How does a small protein hold on to a surface that is part greasy and part polar? The site here, on a cation transporter from Bacillales (the sequence may be just one domain), mixes an aromatic ring and small nonpolar groups with amides and charges. A binder has to cover the former without stranding the latter away from water. Every structure and every conclusion about binding below is a computational prediction, not a measurement.

Target sequence: MITAKMIVQNMKTEQDKQKVDAVLHDVWGVRQVEADLTTKEVLISYNENAASLHDFEQAIIDCGYQLAPQAE

Starting design, an 89-residue minibinder: SSKTQREIFERLRRLSPEAYEKLRKIFEEYGISFEAVLEVPADGDLRDAMDNVFEWIKENRPEAYERIMKGNELGKEMMTAAKILEAAQ

This is the structural model for those sequences.
Amino acid sequence: MITAKMIVQNMKTEQDKQKVDAVLHDVWGVRQVEADLTTKEVLISYNENAASLHDFEQAIIDCGYQLAPQAE
Amino acid sequence: SSKTQREIFERLRRLSPEAYEKLRKIFEEYGISFEAVLEVPADGDLRDAMDNVFEWIKENRPEAYERIMKGNELGKEMMTAAKILEAAQ
């Protein structure tokens, strides 16, 4: 079980936060999602044997949101 | 009594033959014997029990695991299956 962080650039409303939360919880292996509308940060606790950061990124992009480029 | 994935997949087959067959085909397509998957231990709540399949694949079929983790096909169908099983309980 590990944690990843993403920045979801156009997550602006509570509805966006709820959608992001729902979409990420639909990824197999995800256990907990915490999204912050102020910072645009999304923290994901997940089983690294069953899921990867790529899965979360693809899920966010597929539902119409934009991710900040990963730093380093 | 020892539980295995067989009980879970048999229940899935009764509820949705389509979801069952999709998972069976995915395992076979990646070169993983479905009969071997059915003998994987299934302890804990439903999602933890089904998670054991991913750990088993990583440990026992590492080449297939690497291919599986590049996509999300197995994960998507496992989620569909889990939702079907949860809705029935």

The site centres on two target loops, one carrying Trp28 and the other running from Asn47 to Ser52. The binder faces them with helices 4, 5 and 6. Each variant is built on the current lead, initially the starting design, and compared with it.

## Variant 1

Q: Is the G75T, A82S variant predicted to bind the target worse?

A: Yes, far worse. In binder helix 6, Gly75 grazes the target's Trp28 and Ala82 rests against it. With the replacements, no reliable binding pose emerges. Threonine may crowd the ring, and serine brings a hydroxyl to a nonpolar contact, but their effects cannot be separated.

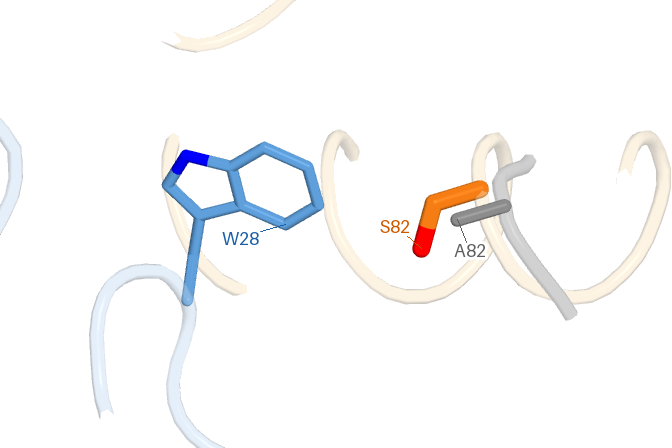
A82S beside target Trp28, with the old side chain gray, the new one orange and target residues blue. In every panel, a dashed line is a polar contact in that particular model; a bond that most other predictions lack is treated as absent in the text.

## Variant 2

Q: If I introduce Y65S, G75I and M79Y, does predicted binding go down?

A: Yes, it drops steeply, and the complex cannot be modelled with confidence. In the lead, Tyr65 in binder helix 5 lies against target Asn49 and hydrogen-bonds to its backbone, while Met79 in helix 6 covers target Asp26 and Trp28. Serine probably cannot reach as far as tyrosine, and the other replacements add bulk near Trp28.

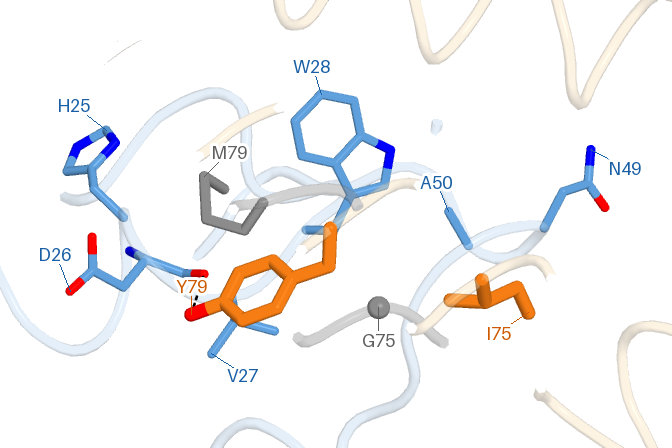
M79Y and G75I near target residues His25 to Trp28, Asn49 and Ala50.

## Variant 3

Q: Do I26F and M50L impair the predicted binding?

A: No, they improve it. Leu50 in binder helix 4 sits against target Trp28, as methionine did, and position 26 in helix 2 has no lasting target contact either way. The binder's Asn72 gains hydrogen bonds to the target's Asp55 and Ala50 backbone. Leucine, equally nonpolar but less flexible, may fit the ring more economically, though Phe26 could contribute through the fold. This variant becomes the current lead.

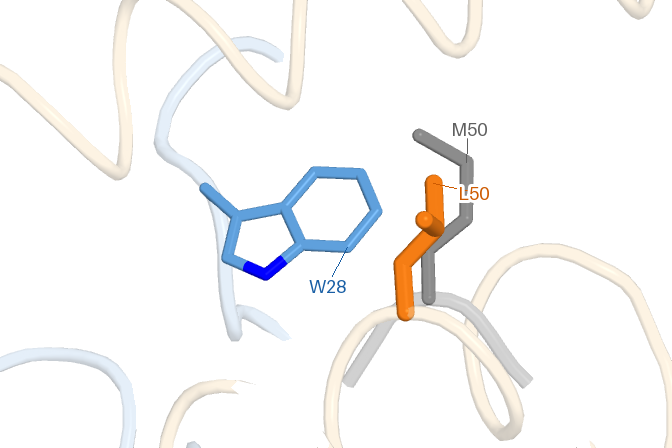
M50L next to target Trp28.

## Variant 4

Q: Should I expect R47M, K70T and M78W to leave binding intact, or change it?

A: Expect a large change for the worse. Arg47 in binder helix 4 touched target Trp28, and methionine extends that contact to Gly29, Asn47 and Ala50. The binder's Trp78 still meets Trp28, while Thr70 loses lysine's faint contact with target His54.

However, the pose shifts. The binder's Asp51 trades its hydrogen bond to target Trp28 for one to Asn49, and binder Phe54 leaves target Trp28 and Ala50. The new contacts apparently do not repay those losses.

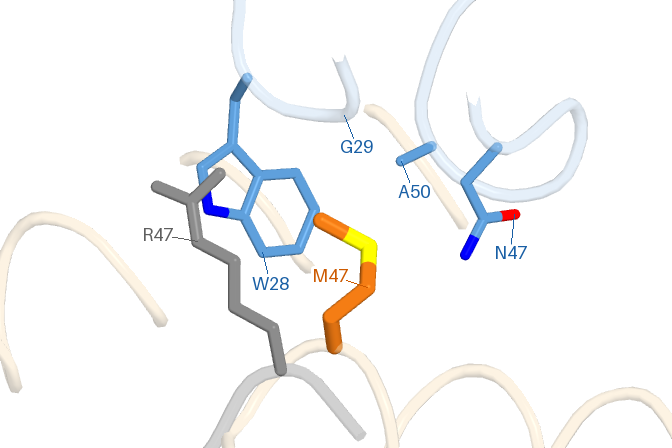
R47M with target Trp28, Gly29, Asn47 and Ala50, the old binder laid onto the new pose.

## Variant 5

Q: If you tried I32V, E55D and Y65H, what outcome for binding would you anticipate?

A: A predicted improvement. Glu55 in binder helix 4 only brushed target Asn49, whereas the shorter aspartate hydrogen-bonds to both Asn47 and Asn49. The binder's His65 preserves tyrosine's packing and backbone hydrogen bond at Asn49, and Val32, in a loop, stays off the interface.

Binder Lys58 and Met69 now press on target Asn49, although Lys58 and Asn72 give up their hydrogen bonds. A well-placed carboxylate plausibly helps, but it is not tested alone. All three replacements carry forward into the new lead.

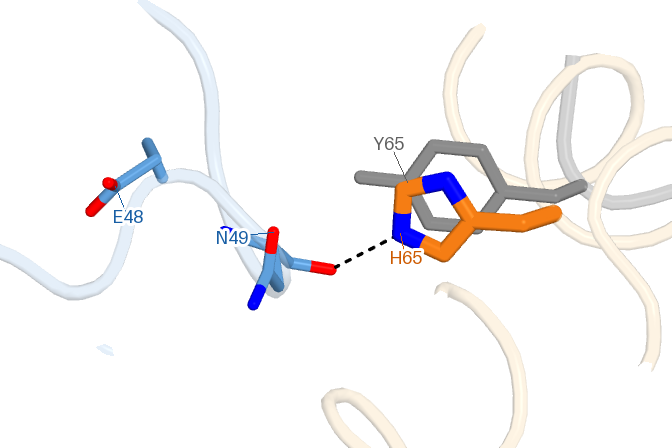
Y65H beside target Glu48 and Asn49.

## Variant 6

Q: Would V40I and E77L strengthen the binder's modelled grip on the target?

A: Yes, they strengthen it. Neither binder position, 40 in a loop or 77 in helix 6, touches the target consistently before or after, so contacts do not explain the gain. Leucine favors helices and both replacements add nonpolar surface, which might steady the binder's own fold. This variant is now the current lead.

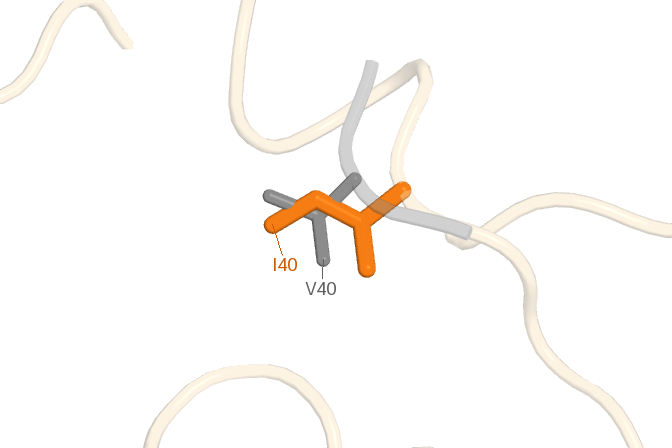
V40I, with no target residue close enough to be drawn.

## Variant 7

Q: Is the D55Q, K58E, M69S variant expected to bind worse?

A: Yes, much worse. The binder's Gln55 keeps the hydrogen bond to target Asn49 but not to Asn47, and Glu58 scarcely reaches Asn49. In helix 5, Met69 spanned target Asn49, Ala50 and Ala51, while serine holds none of them. Binder His65 also loses its backbone hydrogen bond, so the hold on this loop seems to loosen from several sides.

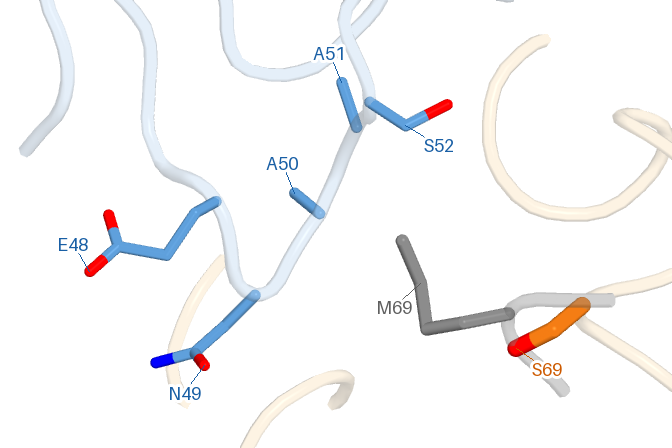
M69S facing the target loop from Glu48 to Ser52.

## Variant 8

Q: If I introduce R47M, D55T and K58L, does computed binding go down?

A: Yes, it falls sharply. In binder helix 4, Met47 still meets target Trp28 and Leu58 still meets Asn49. Thr55 hydrogen-bonds to Asn49 but lets go of Asn47. That lost link may matter, as may removing three charges or placing a β-branched residue in a helix.

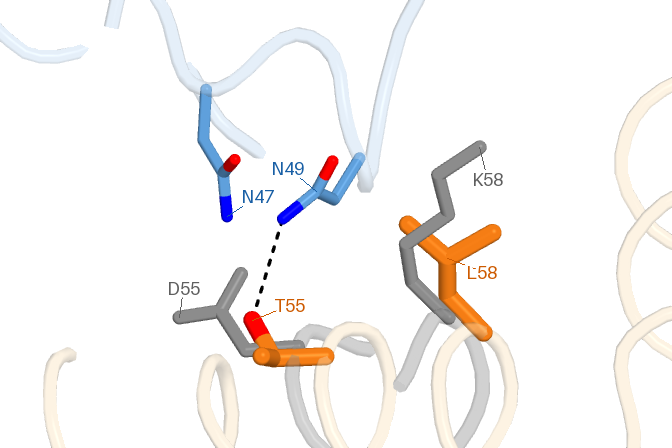
D55T and K58L beside target Asn47 and Asn49.

## Variant 9

Q: Do L50T and D55P impair binding in the model?

A: Yes, severely. The binder's Thr50 still touches target Trp28, but offers less nonpolar surface than leucine. Pro55 merely leans on target Asn49, without aspartate's hydrogen bonds, and proline may also strain helix 4. Binder Lys58 regains a hydrogen bond to Asn49, evidently not enough to compensate.

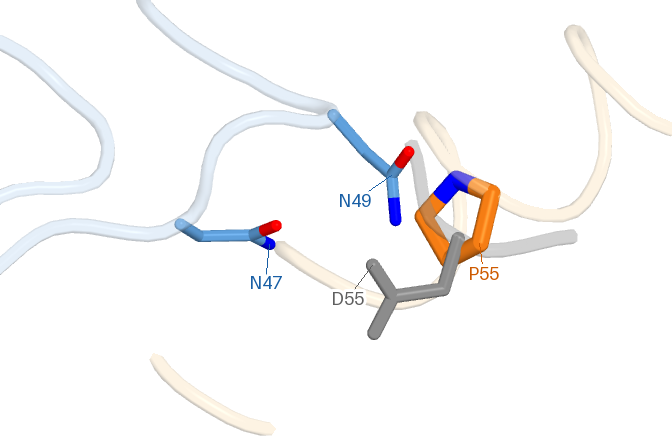
D55P beside target Asn47 and Asn49.

## Variant 10

Q: Should I expect D51F and M69L to leave binding intact, or change it?

A: Change it, and the prediction is far worse. Asp51 in binder helix 4 hydrogen-bonds to target Trp28 and Asn47. Phenylalanine lies against Trp28, Gly29 and Arg31 but cannot replace those bonds. Binder Leu69 retains only target Ala51 from methionine's contacts. Burying polar groups without a partner is a likely cost here.

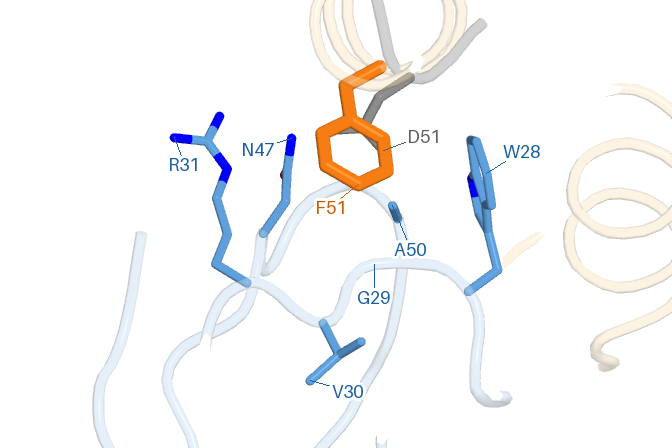
D51F among target Trp28 to Arg31, Asn47 and Ala50.

## Variant 11

Q: If you tried L50K and M69L, what outcome would you anticipate?

A: A steep decline in predicted binding. The binder's Lys50 still lies against target Trp28, but brings a charge where leucine was purely nonpolar. Leu69 touches target Ala50 and Ala51 and again misses Asn49, suggesting that it lacks methionine's reach. Either replacement could be responsible.

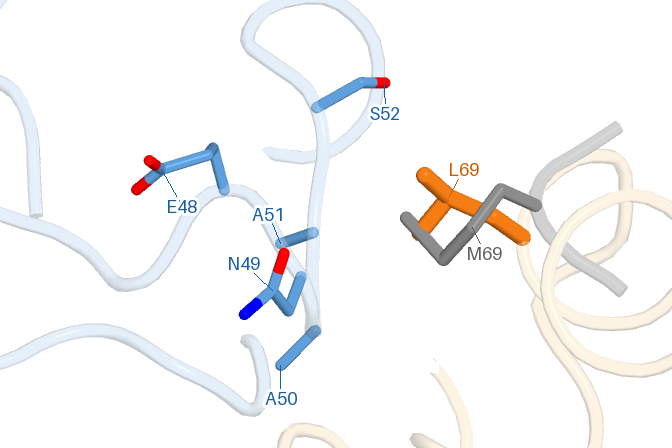
M69L facing target residues Glu48 to Ser52.

## Variant 12

Q: Would F54Y and A82L strengthen the predicted grip?

A: No, they weaken it. Tyr54 in binder helix 4 meets target Trp28, Asn49 and Ala50 just as phenylalanine does, and Leu82 meets Trp28 as alanine does. The unchanged partners leave the decline unexplained, though an added hydroxyl or a larger side chain may fit a snug space poorly.

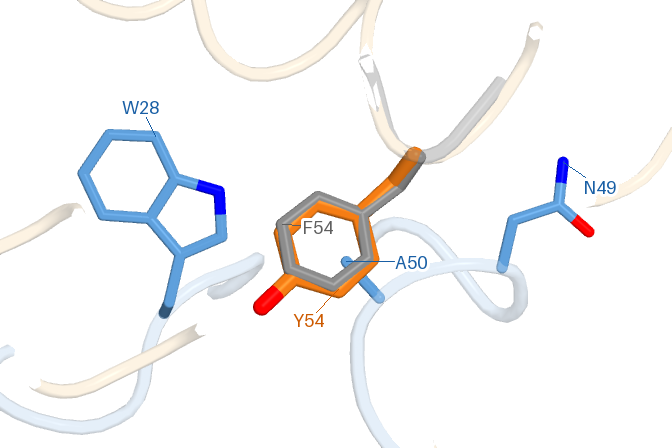
F54Y against target Trp28, Asn49 and Ala50.

## Variant 13

Q: Is the F54L, K58Q variant going to bind worse in the prediction?

A: Yes, far worse. The binder's Phe54 bridges both target loops, whereas leucine keeps only Ala50 and loses Trp28 and Asn49. Binder Gln58 maintains lysine's contact with Asn49. The visible damage is at position 54, where a broad, flat ring seems hard to imitate, although the lost charge at 58 may contribute.

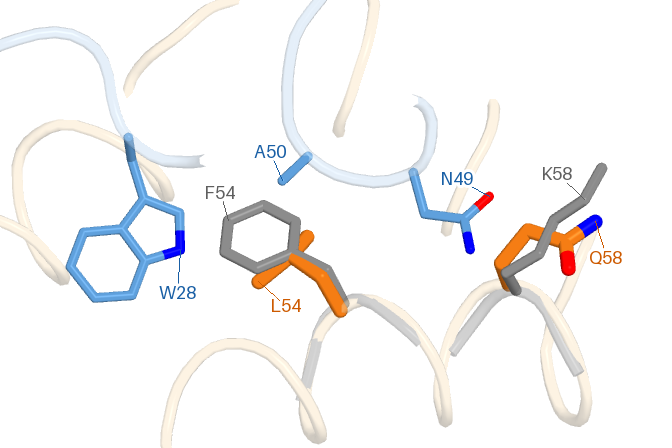
F54L and K58Q near target Trp28, Asn49 and Ala50.

## Variant 14

Q: If I introduce L50F, G75A and M79R, does modelled binding go down?

A: Yes, by a wide margin. The binder's Arg79 forms a salt bridge with target Asp26 but abandons Trp28. Phe50 still contacts that ring and Ala75 still skims it, yet binder Met78 loses its contact there and Asp51 its hydrogen bond. Binder Arg47 gains a hydrogen bond to the target's Val30 backbone while nearing the like-charged Arg31. The new polar links appear a poor exchange for enclosing Trp28.

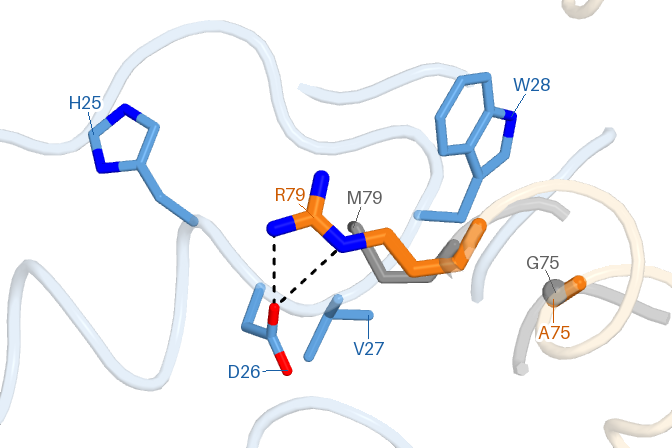
M79R and G75A beside target residues His25 to Trp28.

## Variant 15

Q: Do F54I and K83E impair the computed binding?

A: Yes, greatly. Lys83 in binder helix 6 forms a salt bridge with target Asp26, and glutamate puts a like charge there instead. Ile54 keeps phenylalanine's partners, but the packing around it changes: binder Arg47 and Leu50 leave target Trp28 as Leu74 arrives, and binder Asp51 loses its hydrogen bond to target Asn47. Repulsion and altered shape are both plausible causes.

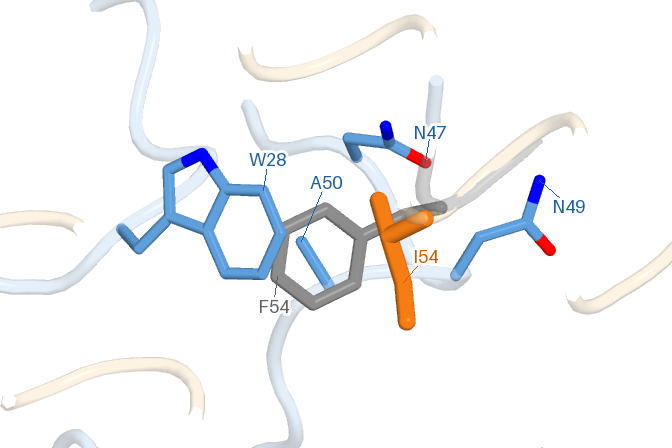
F54I with target Trp28, Asn47, Asn49 and Ala50.

## Variant 16

Q: Should I expect R47K and M69R to leave binding intact, or change it?

A: Expect a change for the worse. The binder's Lys47 rests on target Trp28 as arginine did. Arg69 keeps target Ala50 and Ala51 and adds a salt bridge to the target's Asp55, but loses Asn49. An exposed salt bridge competes with water, so it may be worth less than methionine's fit.

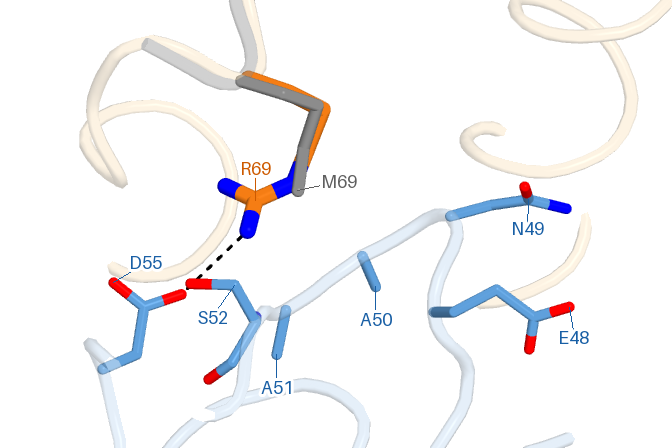
M69R near target Glu48 to Ser52 and Asp55.

## Variant 17

Q: If you tried R47D and D51Q, what would you anticipate for binding?

A: A large predicted decline, with no trustworthy pose. At binder position 47, aspartate lacks the long chain that lay against target Trp28. At 51, glutamine is longer than aspartate and uncharged, so it may be unable to reproduce the hydrogen bonds to target Trp28 and Asn47.

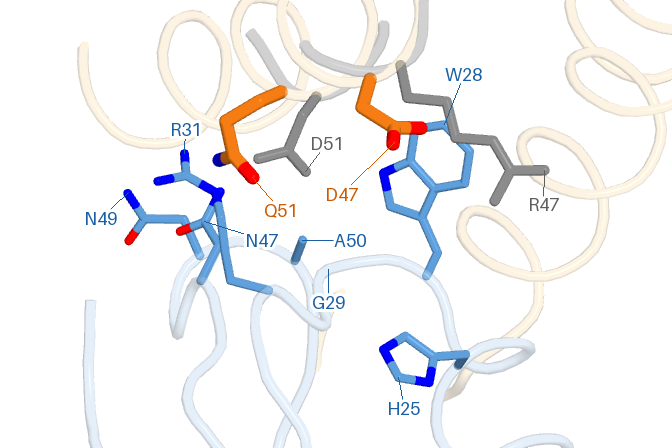
D51Q and R47D laid onto the earlier design's pose, near target Trp28, Gly29, Arg31 and Asn47.

## Variant 18

Q: Would F54L and H65S strengthen the expected grip?

A: No, they weaken it drastically, and the model finds no convincing placement. Both replacements remove binder rings that bordered target Asn49, and His65 also hydrogen-bonded to its backbone. The smaller side chains probably leave this loop poorly held.

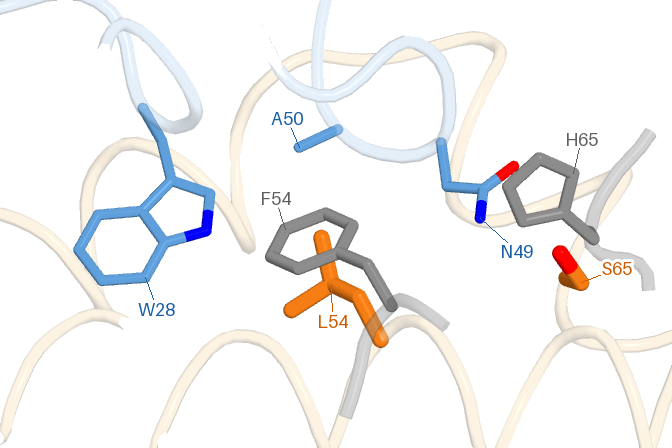
F54L and H65S near target Trp28, Asn49 and Ala50.

## What the target asks for

The best design overall is variant 6, carrying I26F, I32V, V40I, M50L, E55D, Y65H and E77L. It is predicted to bind far better than the starting design, with a confidently modelled interface.

Final sequence: SSKTQREIFERLRRLSPEAYEKLRKFFEEYGVSFEAVLEIPADGDLRDALDNVFDWIKENRPEAHERIMKGNELGKLMMTAAKILEAAQ

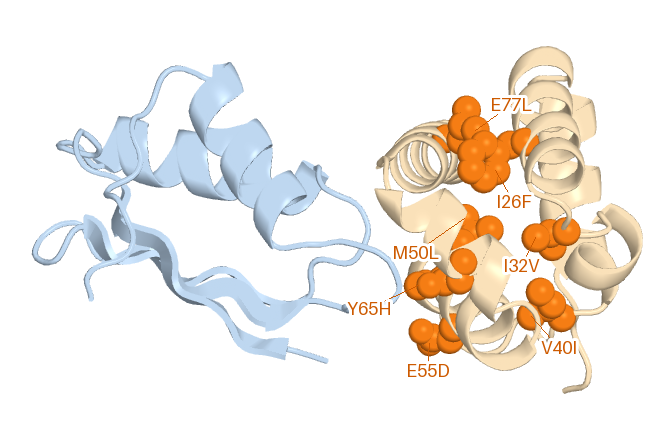
The final complex, target pale blue and binder pale orange, with side chains that differ from the start as orange spheres.

Because every variant combines replacements, the preferences at individual positions are inferences.

Around the target's Trp28, the predictions favor a close, largely nonpolar enclosure from the binder: Leu50, Phe54, Met78, Met79 and the long chain of Arg47, with small residues at Gly75 and Ala82. They also favor the binder's Asp51, which hydrogen-bonds to target Trp28 and Asn47, and a positive Lys83 opposite target Asp26.

Along the target loop from Asn47 to Ala51, they favor a short carboxylate at binder position 55, Lys58 alongside Asn49, a hydrogen-bonding ring such as histidine at 65, and a flexible methionine at 69.

The predictions disfavor added bulk at binder positions 75 and 82, loss of the ring at 54 or 65, polar side chains at 50, replacement of either aspartate at 51 or 55, and a negative charge facing target Asp26. A new salt bridge or a wider patch of contact is not expected to help when it comes at the expense of the fit around the target's Trp28 and Asn49.